Fitting a nanobody to the aromatic face of a cold-shock domain

The site on this bacterial cold-shock domain (CSD) protein poses a mixed chemical problem. Aromatic rings lie exposed on its β-strands, bordered by charged side chains and a loop bearing an aspartate and an arginine. A binder must cover the rings while leaving the polar groups either a partner or access to water.

Target sequence: MEHGTVKWFNAEKGYGFITREDGSDVFVHFSAIQGDGYKTLEEGQSVTFDIEESDRGPQAVNVVKD

Starting nanobody (VHH): QVQLQESGGGLVQPGGSLRLSCAASGFTIGDSFMYWVRQAPEKGLEWVSTIFGPENTITYKESVKGRFTVSRDNAKNTLYLQMNSLKPEDAAQYYCATDDPDSGHFEMSYRGQGTQVTVSS

Predicted structure:
Amino acid sequence: MEHGTVKWFNAEKGYGFITREDGSDVFVHFSAIQGDGYKTLEEGQSVTFDIEESDRGPQAVNVVKD
Amino acid sequence: QVQLQESGGGLVQPGGSLRLSCAASGFTIGDSFMYWVRQAPEKGLEWVSTIFGPENTITYKESVKGRFTVSRDNAKNTLYLQMNSLKPEDAAQYYCATDDPDSGHFEMSYRGQGTQVTVSS
């Protein structure tokens, strides 16, 4: 479980990036966002998440808005 | 029609450098997810780096951070991989790849023929 800040999120396309505590960025797809309502994130939003490896590199999963 | 053509591979000594190029046609690389992947003999494809869309977000496999740099020239529709401090474990066929623009899914549907990087001991 990690904490980070949303770098950017394109609500029309449904993906973006989260800046991790070490300063690196990780991909996030809207389907990884937990909770009810619209599955979008806003630039600067604090989030809690896990990292899952994929054939396209690491991605954020189980993303919860703080 | 999406086409990708890699070049710039070669034989180098450990610690050496190479710059790979990926010429793209049939789509605009500045608007696309572009990937560098590599494959050593008898191994699966290994993700190396991604450059994402107009936002120009770049991510790297941990083992290549600080040694490899991705860049692109949108006017030439060309992606680059600058590889410094090469190690024997970096030897592989290197491919650039992109998602299928028509599918709406994040899949590495297109890749070129690859360019060989060999690091001699």

All structures here are computed, and each outcome expresses how a prediction model rates the mutant's interface, with nothing measured. Numbering runs sequentially along each chain and follows no antibody scheme.

At the start, binder Phe33, Phe52, Glu55, Thr57, Thr59 and Phe106 share the target's rings, Trp8, Tyr15, Phe17 and Phe27. Binder Tyr35, Trp47, Phe106 and Met108 gather around target Arg56. Every change is made in the binder, and each mutant is built on and compared with the reference, the best design so far.

1. T59Y replaces a CDR2 threonine that rests against target Phe17 and Asp25. The change is expected to hurt binding. No reliable pose emerges, so the new contacts are unknown, but a phenol ring may need more room than this position offers.

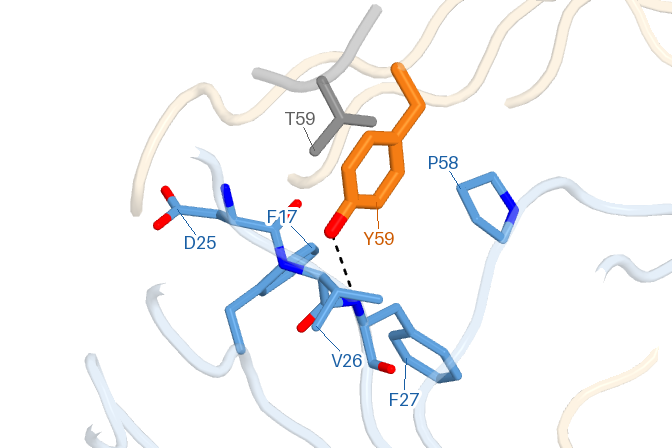
T59Y, with the old side chain in gray, the new one in orange, and target Phe17, Asp25, Val26, Phe27 and Pro58 in blue. In every panel, a dashed line is a polar contact in that particular model; the discussion ignores those that don't recur across predictions.

2. F33M alters the CDR1 ring that lies against target Tyr15 and Phe27. It is predicted to be harmless, and the reference stays. Methionine reaches both rings, and binder Asp31 gains a backbone hydrogen bond to target Lys13. A long, flexible nonpolar chain can apparently stand in for the ring.

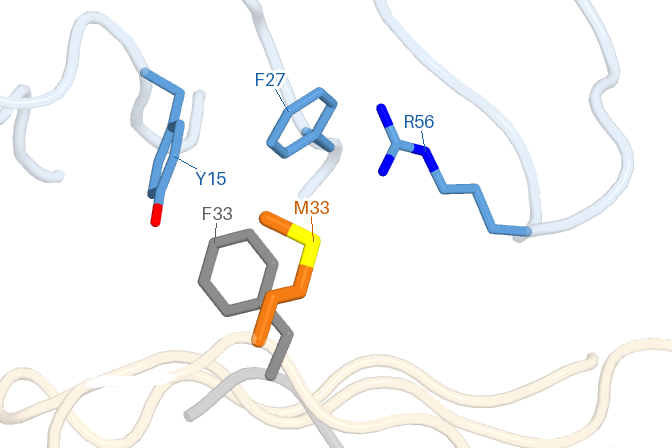
F33M beside target Tyr15, Phe27 and Arg56.

3. F33W and M108Y together alter the ring on target Tyr15 and Phe27 and the CDR3 methionine on target Arg56. This mutant is a poorer predicted binder, and it cannot be placed on the target with confidence. Added bulk is a plausible cause, though neither change can be singled out.

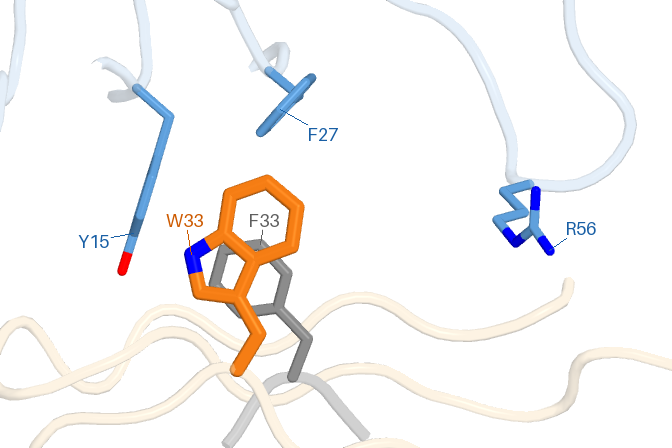
F33W with target Tyr15, Phe27 and Arg56.

4. T59L and M108W replace the threonine touching target Phe17 and Asp25 and the methionine touching target Arg56. The pair is predicted to impair binding. The modelled complex is too uncertain to read. Leucine removes a hydroxyl near an acid and both changes add volume, so either could be responsible.

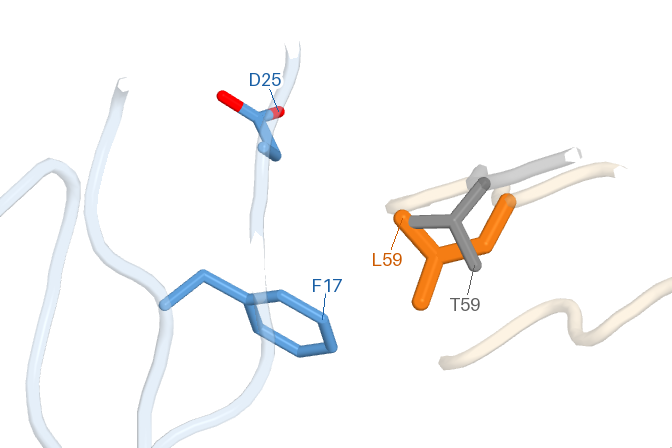
T59L next to target Phe17 and Asp25.

5. F106P removes a CDR3 ring that contacts target Tyr15, Phe27, His29 and Arg56, at a residue whose backbone also hydrogen-bonds to that arginine. Predicted binding is about the same, and the change is not kept. Proline still meets Tyr15 and Phe27 and preserves the hydrogen bond, suggesting that the ring's longer reach adds little.

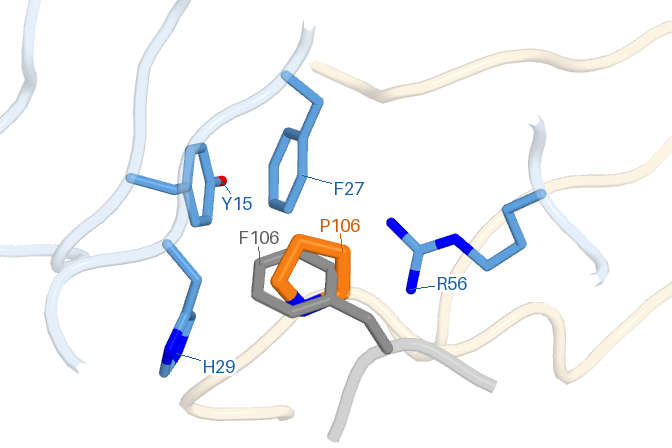
F106P among target Tyr15, Phe27, His29 and Arg56.

6. F106N and M108Y change that same ring along with the methionine lying on target Arg56. Together they are expected neither to help nor to hurt, so the start remains the reference. Asn106 retains only the backbone hydrogen bond to Arg56, and Tyr108 just grazes the arginine. The main chain at position 106 may therefore matter more than its side chain.

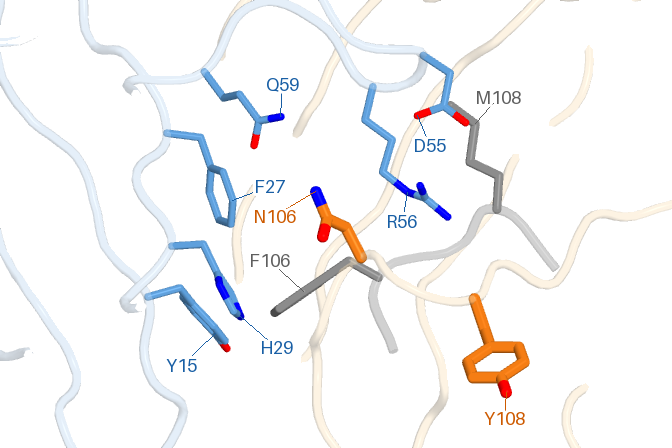
F106N and M108Y with target Tyr15, Phe27, His29, Asp55, Arg56 and Gln59.

7. F52V exchanges a CDR2 ring resting on target Phe17 for a small branched side chain. The mutant is a far better predicted binder and becomes the reference. Val52 touches target Trp8 as well as Phe17. Since the smaller residue reaches more of the surface, the phenylalanine probably keeps CDR2 from settling against the target's protruding rings.

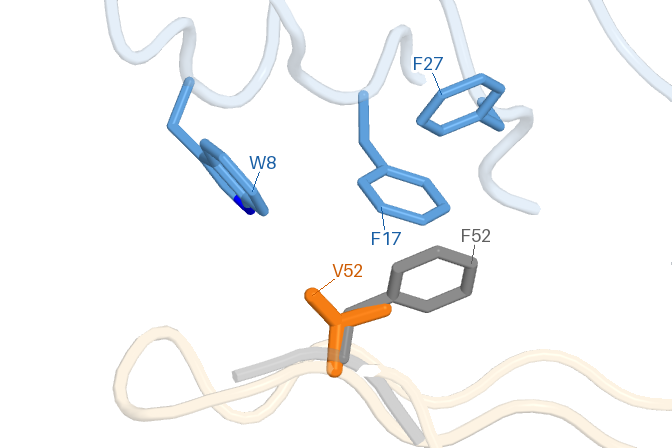
F52V beside target Trp8, Phe17 and Phe27.

8. Y35Q and T57M come together. In the reference, CDR1 Tyr35 leans on target Arg56, while CDR2 Thr57 hydrogen-bonds to target Trp8 and touches Phe17 and Asp25. The pair is predicted to be very harmful, and no dependable pose results. Losing the threonine's hydrogen bond could explain this, but so could losing the tyrosine ring.

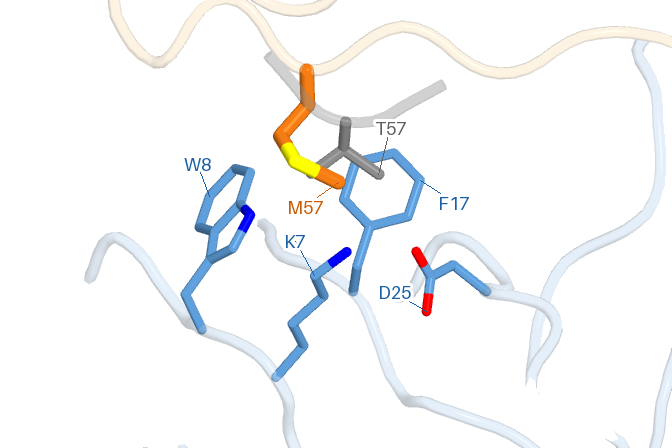
T57M with target Lys7, Trp8, Phe17 and Asp25.

9. F106Y adds a hydroxyl to a residue that now contacts target Phe27 and Arg56 and bonds to the arginine through its backbone. The change is predicted to be neutral and is set aside. Tyr106 lies against target Asp55 instead. That its partners can shift at no evident cost again suggests a permissive position.

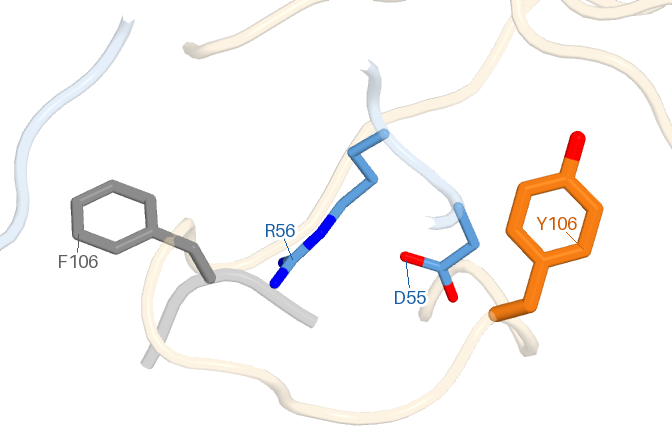
F106Y near target Asp55 and Arg56, with the old binder laid onto the new pose.

10. D99Q neutralizes a CDR3 aspartate that forms a salt bridge with target Arg56. It is expected to make little difference, and the reference keeps Asp99. Gln99 hardly reaches the arginine, binder Phe33 leaves target Phe17, and binder Asp31 gains a backbone hydrogen bond to target Lys13. Perhaps these effects cancel, or the salt bridge barely repays the cost of stripping water from its charges.

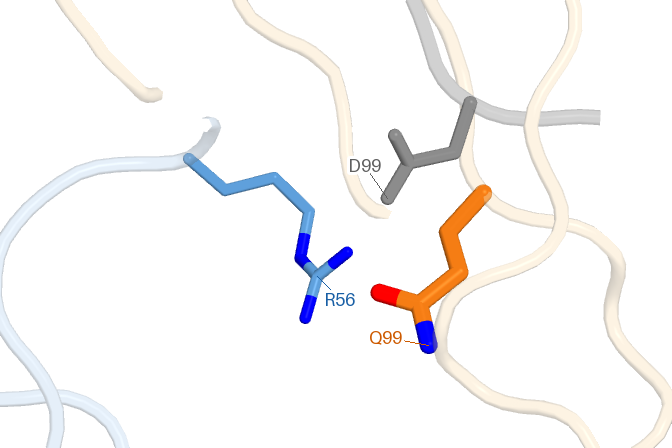
D99Q beside target Arg56.

11. H105P replaces a CDR3 histidine that has no lasting contact with the target. The change is predicted to improve binding and is carried forward. Pro105 sits against target Tyr15 and Phe27, and binder Trp47 trades its hydrogen bond to the Arg56 backbone for one between its own main chain and that of target Asp55. Binder Tyr35 and Asp99 lose their packing and salt bridge, respectively, with Arg56. Proline stacks well on aromatic faces and stiffens loops, which likely outweighs those losses.

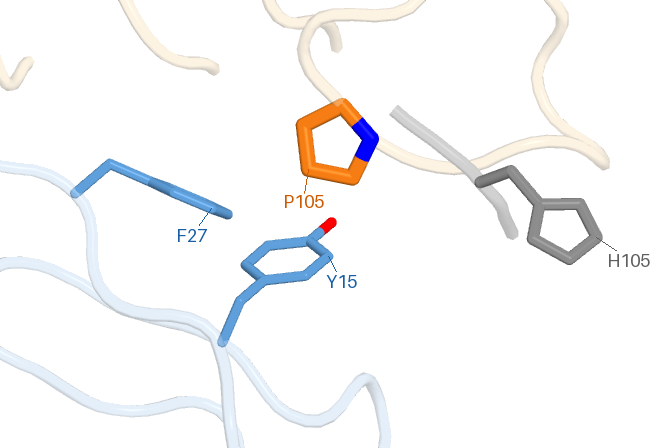
H105P with target Tyr15 and Phe27, the old binder superimposed on the new pose.

12. T59Y and P105Y put tyrosines in place of the threonine on target Phe17 and Asp25 and the proline on target Tyr15 and Phe27. The result is a much poorer predicted binder. Tyr59 meets target Phe17 and Pro58 but misses Asp25, Tyr105 keeps only Tyr15, and binder Phe33 loses Phe17. T59Y is suspect from mutant 1, although the share of each change here is unknown.

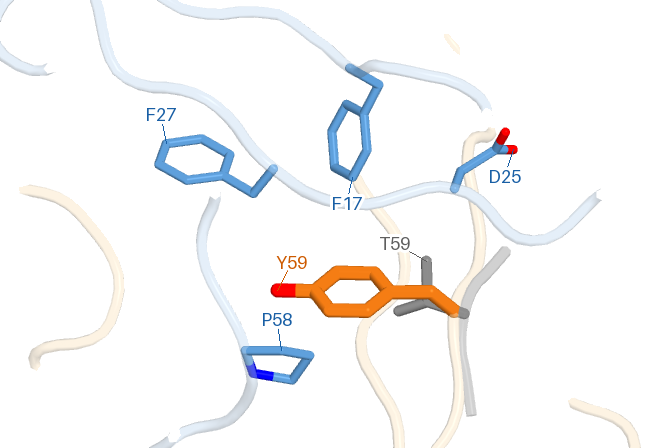
T59Y among target Phe17, Asp25, Phe27 and Pro58.

13. T57Y places a ring where threonine hydrogen-bonds to target Trp8 and lies against Phe17 and Asp25. This is expected to hurt binding badly. The prediction settles on no trustworthy arrangement. Tyrosine also has a hydroxyl, but its rigid ring probably holds that group too far out to serve the same partner.

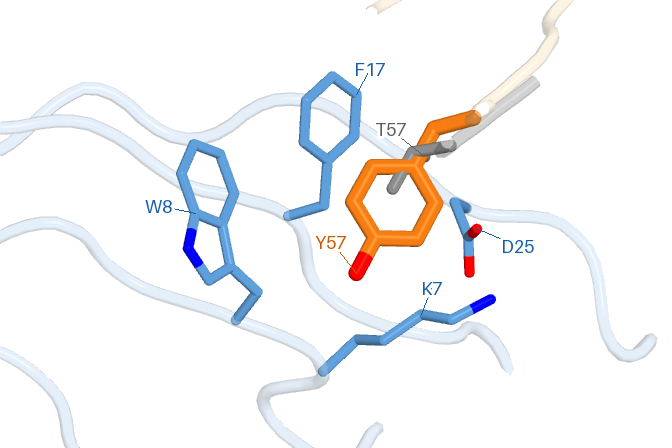
T57Y beside target Lys7, Trp8, Phe17 and Asp25.

14. T57Q swaps the same threonine, with its bond to target Trp8, for a flexible amide. The change is predicted to be harmless, and Thr57 stays in the reference. Gln57 hydrogen-bonds to target Lys7, Trp8 and Asp25 while still covering Phe17. Binder Leu45 and Phe106 gain contacts with the target's arginine loop, but binder Val52 leaves Trp8, Phe33 leaves Phe17, and Trp47 loses its bond to Asp55. The amide seems to fill the hydroxyl's role, without a net gain from its extra bonds.

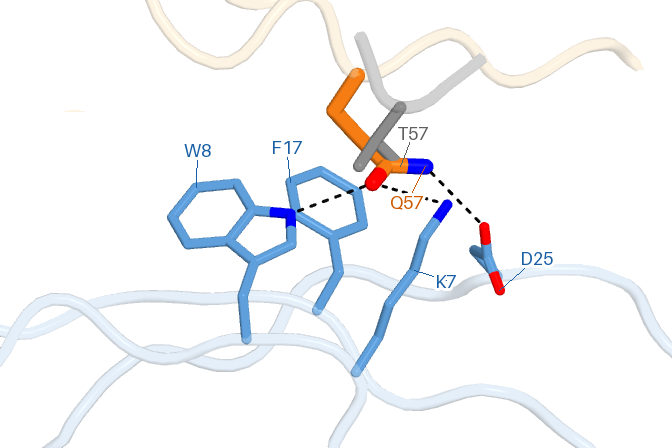
T57Q with target Lys7, Trp8, Phe17 and Asp25.

15. T59H brings an imidazole to the position where threonine meets target Phe17 and Asp25. It is predicted to impair binding severely, leaving no credible pose to inspect. Every replacement tried here, polar or not, is larger than threonine, which points to a limit on size or shape.

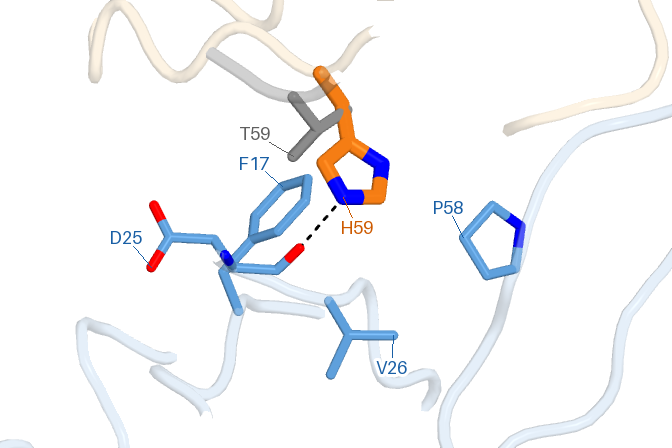
T59H near target Phe17, Asp25, Val26 and Pro58.

16. T57P substitutes proline for the threonine that bonds to target Trp8 and touches Phe17 and Asp25. The mutant is a far poorer predicted binder. Pro57 contacts all of these residues but makes no hydrogen bond. Binder Thr59 loses Phe17 and Trp47 loses its bond to target Asp55, while Phe106 regains contact with target Arg56. Given that glutamine is tolerated, the missing polar group is a likely cause, though proline may also distort the backbone.

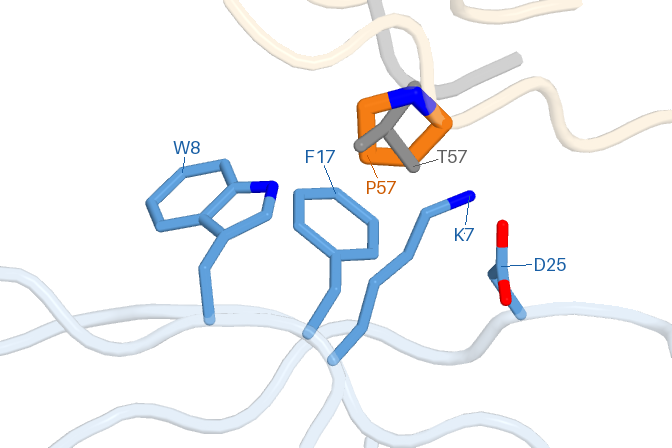
T57P among target Lys7, Trp8, Phe17 and Asp25.

17. F106Y and S109D both fall in CDR3, where Phe106 touches target Phe27 and bonds through its backbone to target Arg56, and Ser109 has no consistent target partner. The pair is predicted to be helpful, and both changes enter the reference. Tyr106 keeps the same contacts, Asp109 makes no steady ones, and binder Glu62 comes close to the like-charged target Asp22. These contacts do not explain the gain. F106Y alone is neutral in mutant 9, but on a different reference, so neither change can take the credit.

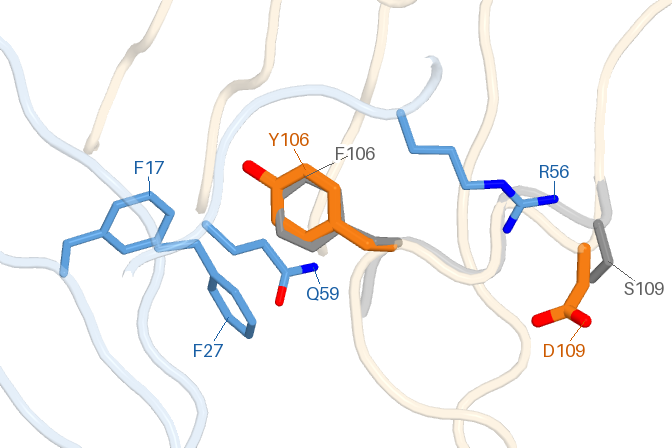
F106Y and S109D with target Phe17, Phe27, Arg56 and Gln59.

18. F33L replaces the CDR1 ring, which now spans target Tyr15, Phe17 and Phe27. The change is expected to hurt and is not kept. Leu33 reaches only Tyr15, although binder Asp31 gains a backbone hydrogen bond to target Lys13 and Pro105 picks up target His29. Leucine probably lacks the reach that lets phenylalanine, or methionine in mutant 2, bridge the rings.

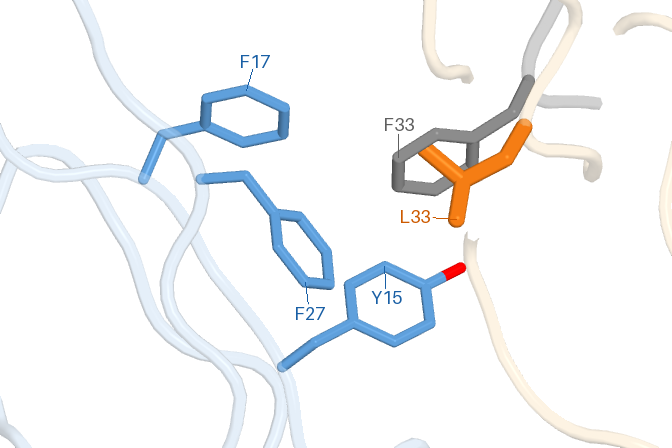
F33L beside target Tyr15, Phe17 and Phe27.

The best design overall is mutant 17, which carries F52V, H105P, F106Y and S109D. It is a far better predicted binder than the start, and its interface is modelled with confidence.

Final sequence: QVQLQESGGGLVQPGGSLRLSCAASGFTIGDSFMYWVRQAPEKGLEWVSTIVGPENTITYKESVKGRFTVSRDNAKNTLYLQMNSLKPEDAAQYYCATDDPDSGPYEMDYRGQGTQVTVSS

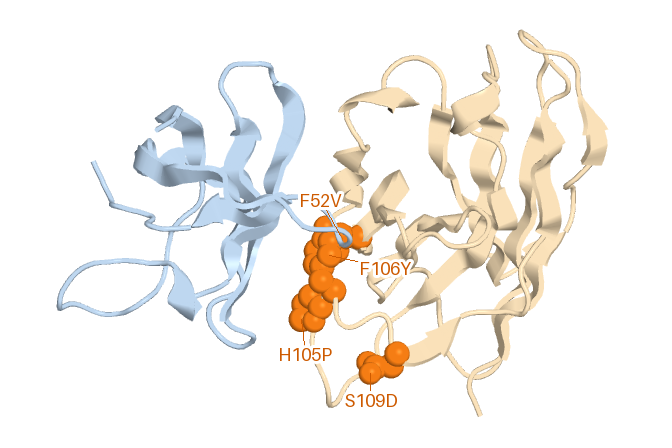
The whole final complex, with the target in pale blue, the binder in pale orange, and the side chains that differ from the start as orange spheres.

On this target's aromatic face, the predictions favor side chains that fit closely across neighboring rings. Binder position 52 does best with compact valine against target Trp8 and Phe17, and position 105 with proline against target Tyr15 and Phe27. Position 33 calls for nonpolar reach, supplied by phenylalanine or, in the starting design, equally by methionine. Where target Phe17 meets Asp25, the favored binder residues are a small threonine at 59 and a hydrogen-bond partner for target Trp8 at 57, either threonine or glutamine.

At the target's Asp55 to Pro58 loop, the favored design relies on packing by binder Trp47 and Met108 and on backbone hydrogen bonds from Trp47, Tyr106 and Glu107. The side chain at 106 can vary, and a salt bridge to target Arg56 appears optional. Tyr106 with Asp109 is favored as a pair, for reasons that remain unclear. The predictions argue against phenylalanine at binder position 52, larger residues at 59, tyrosine or proline at 57, and leucine at 33.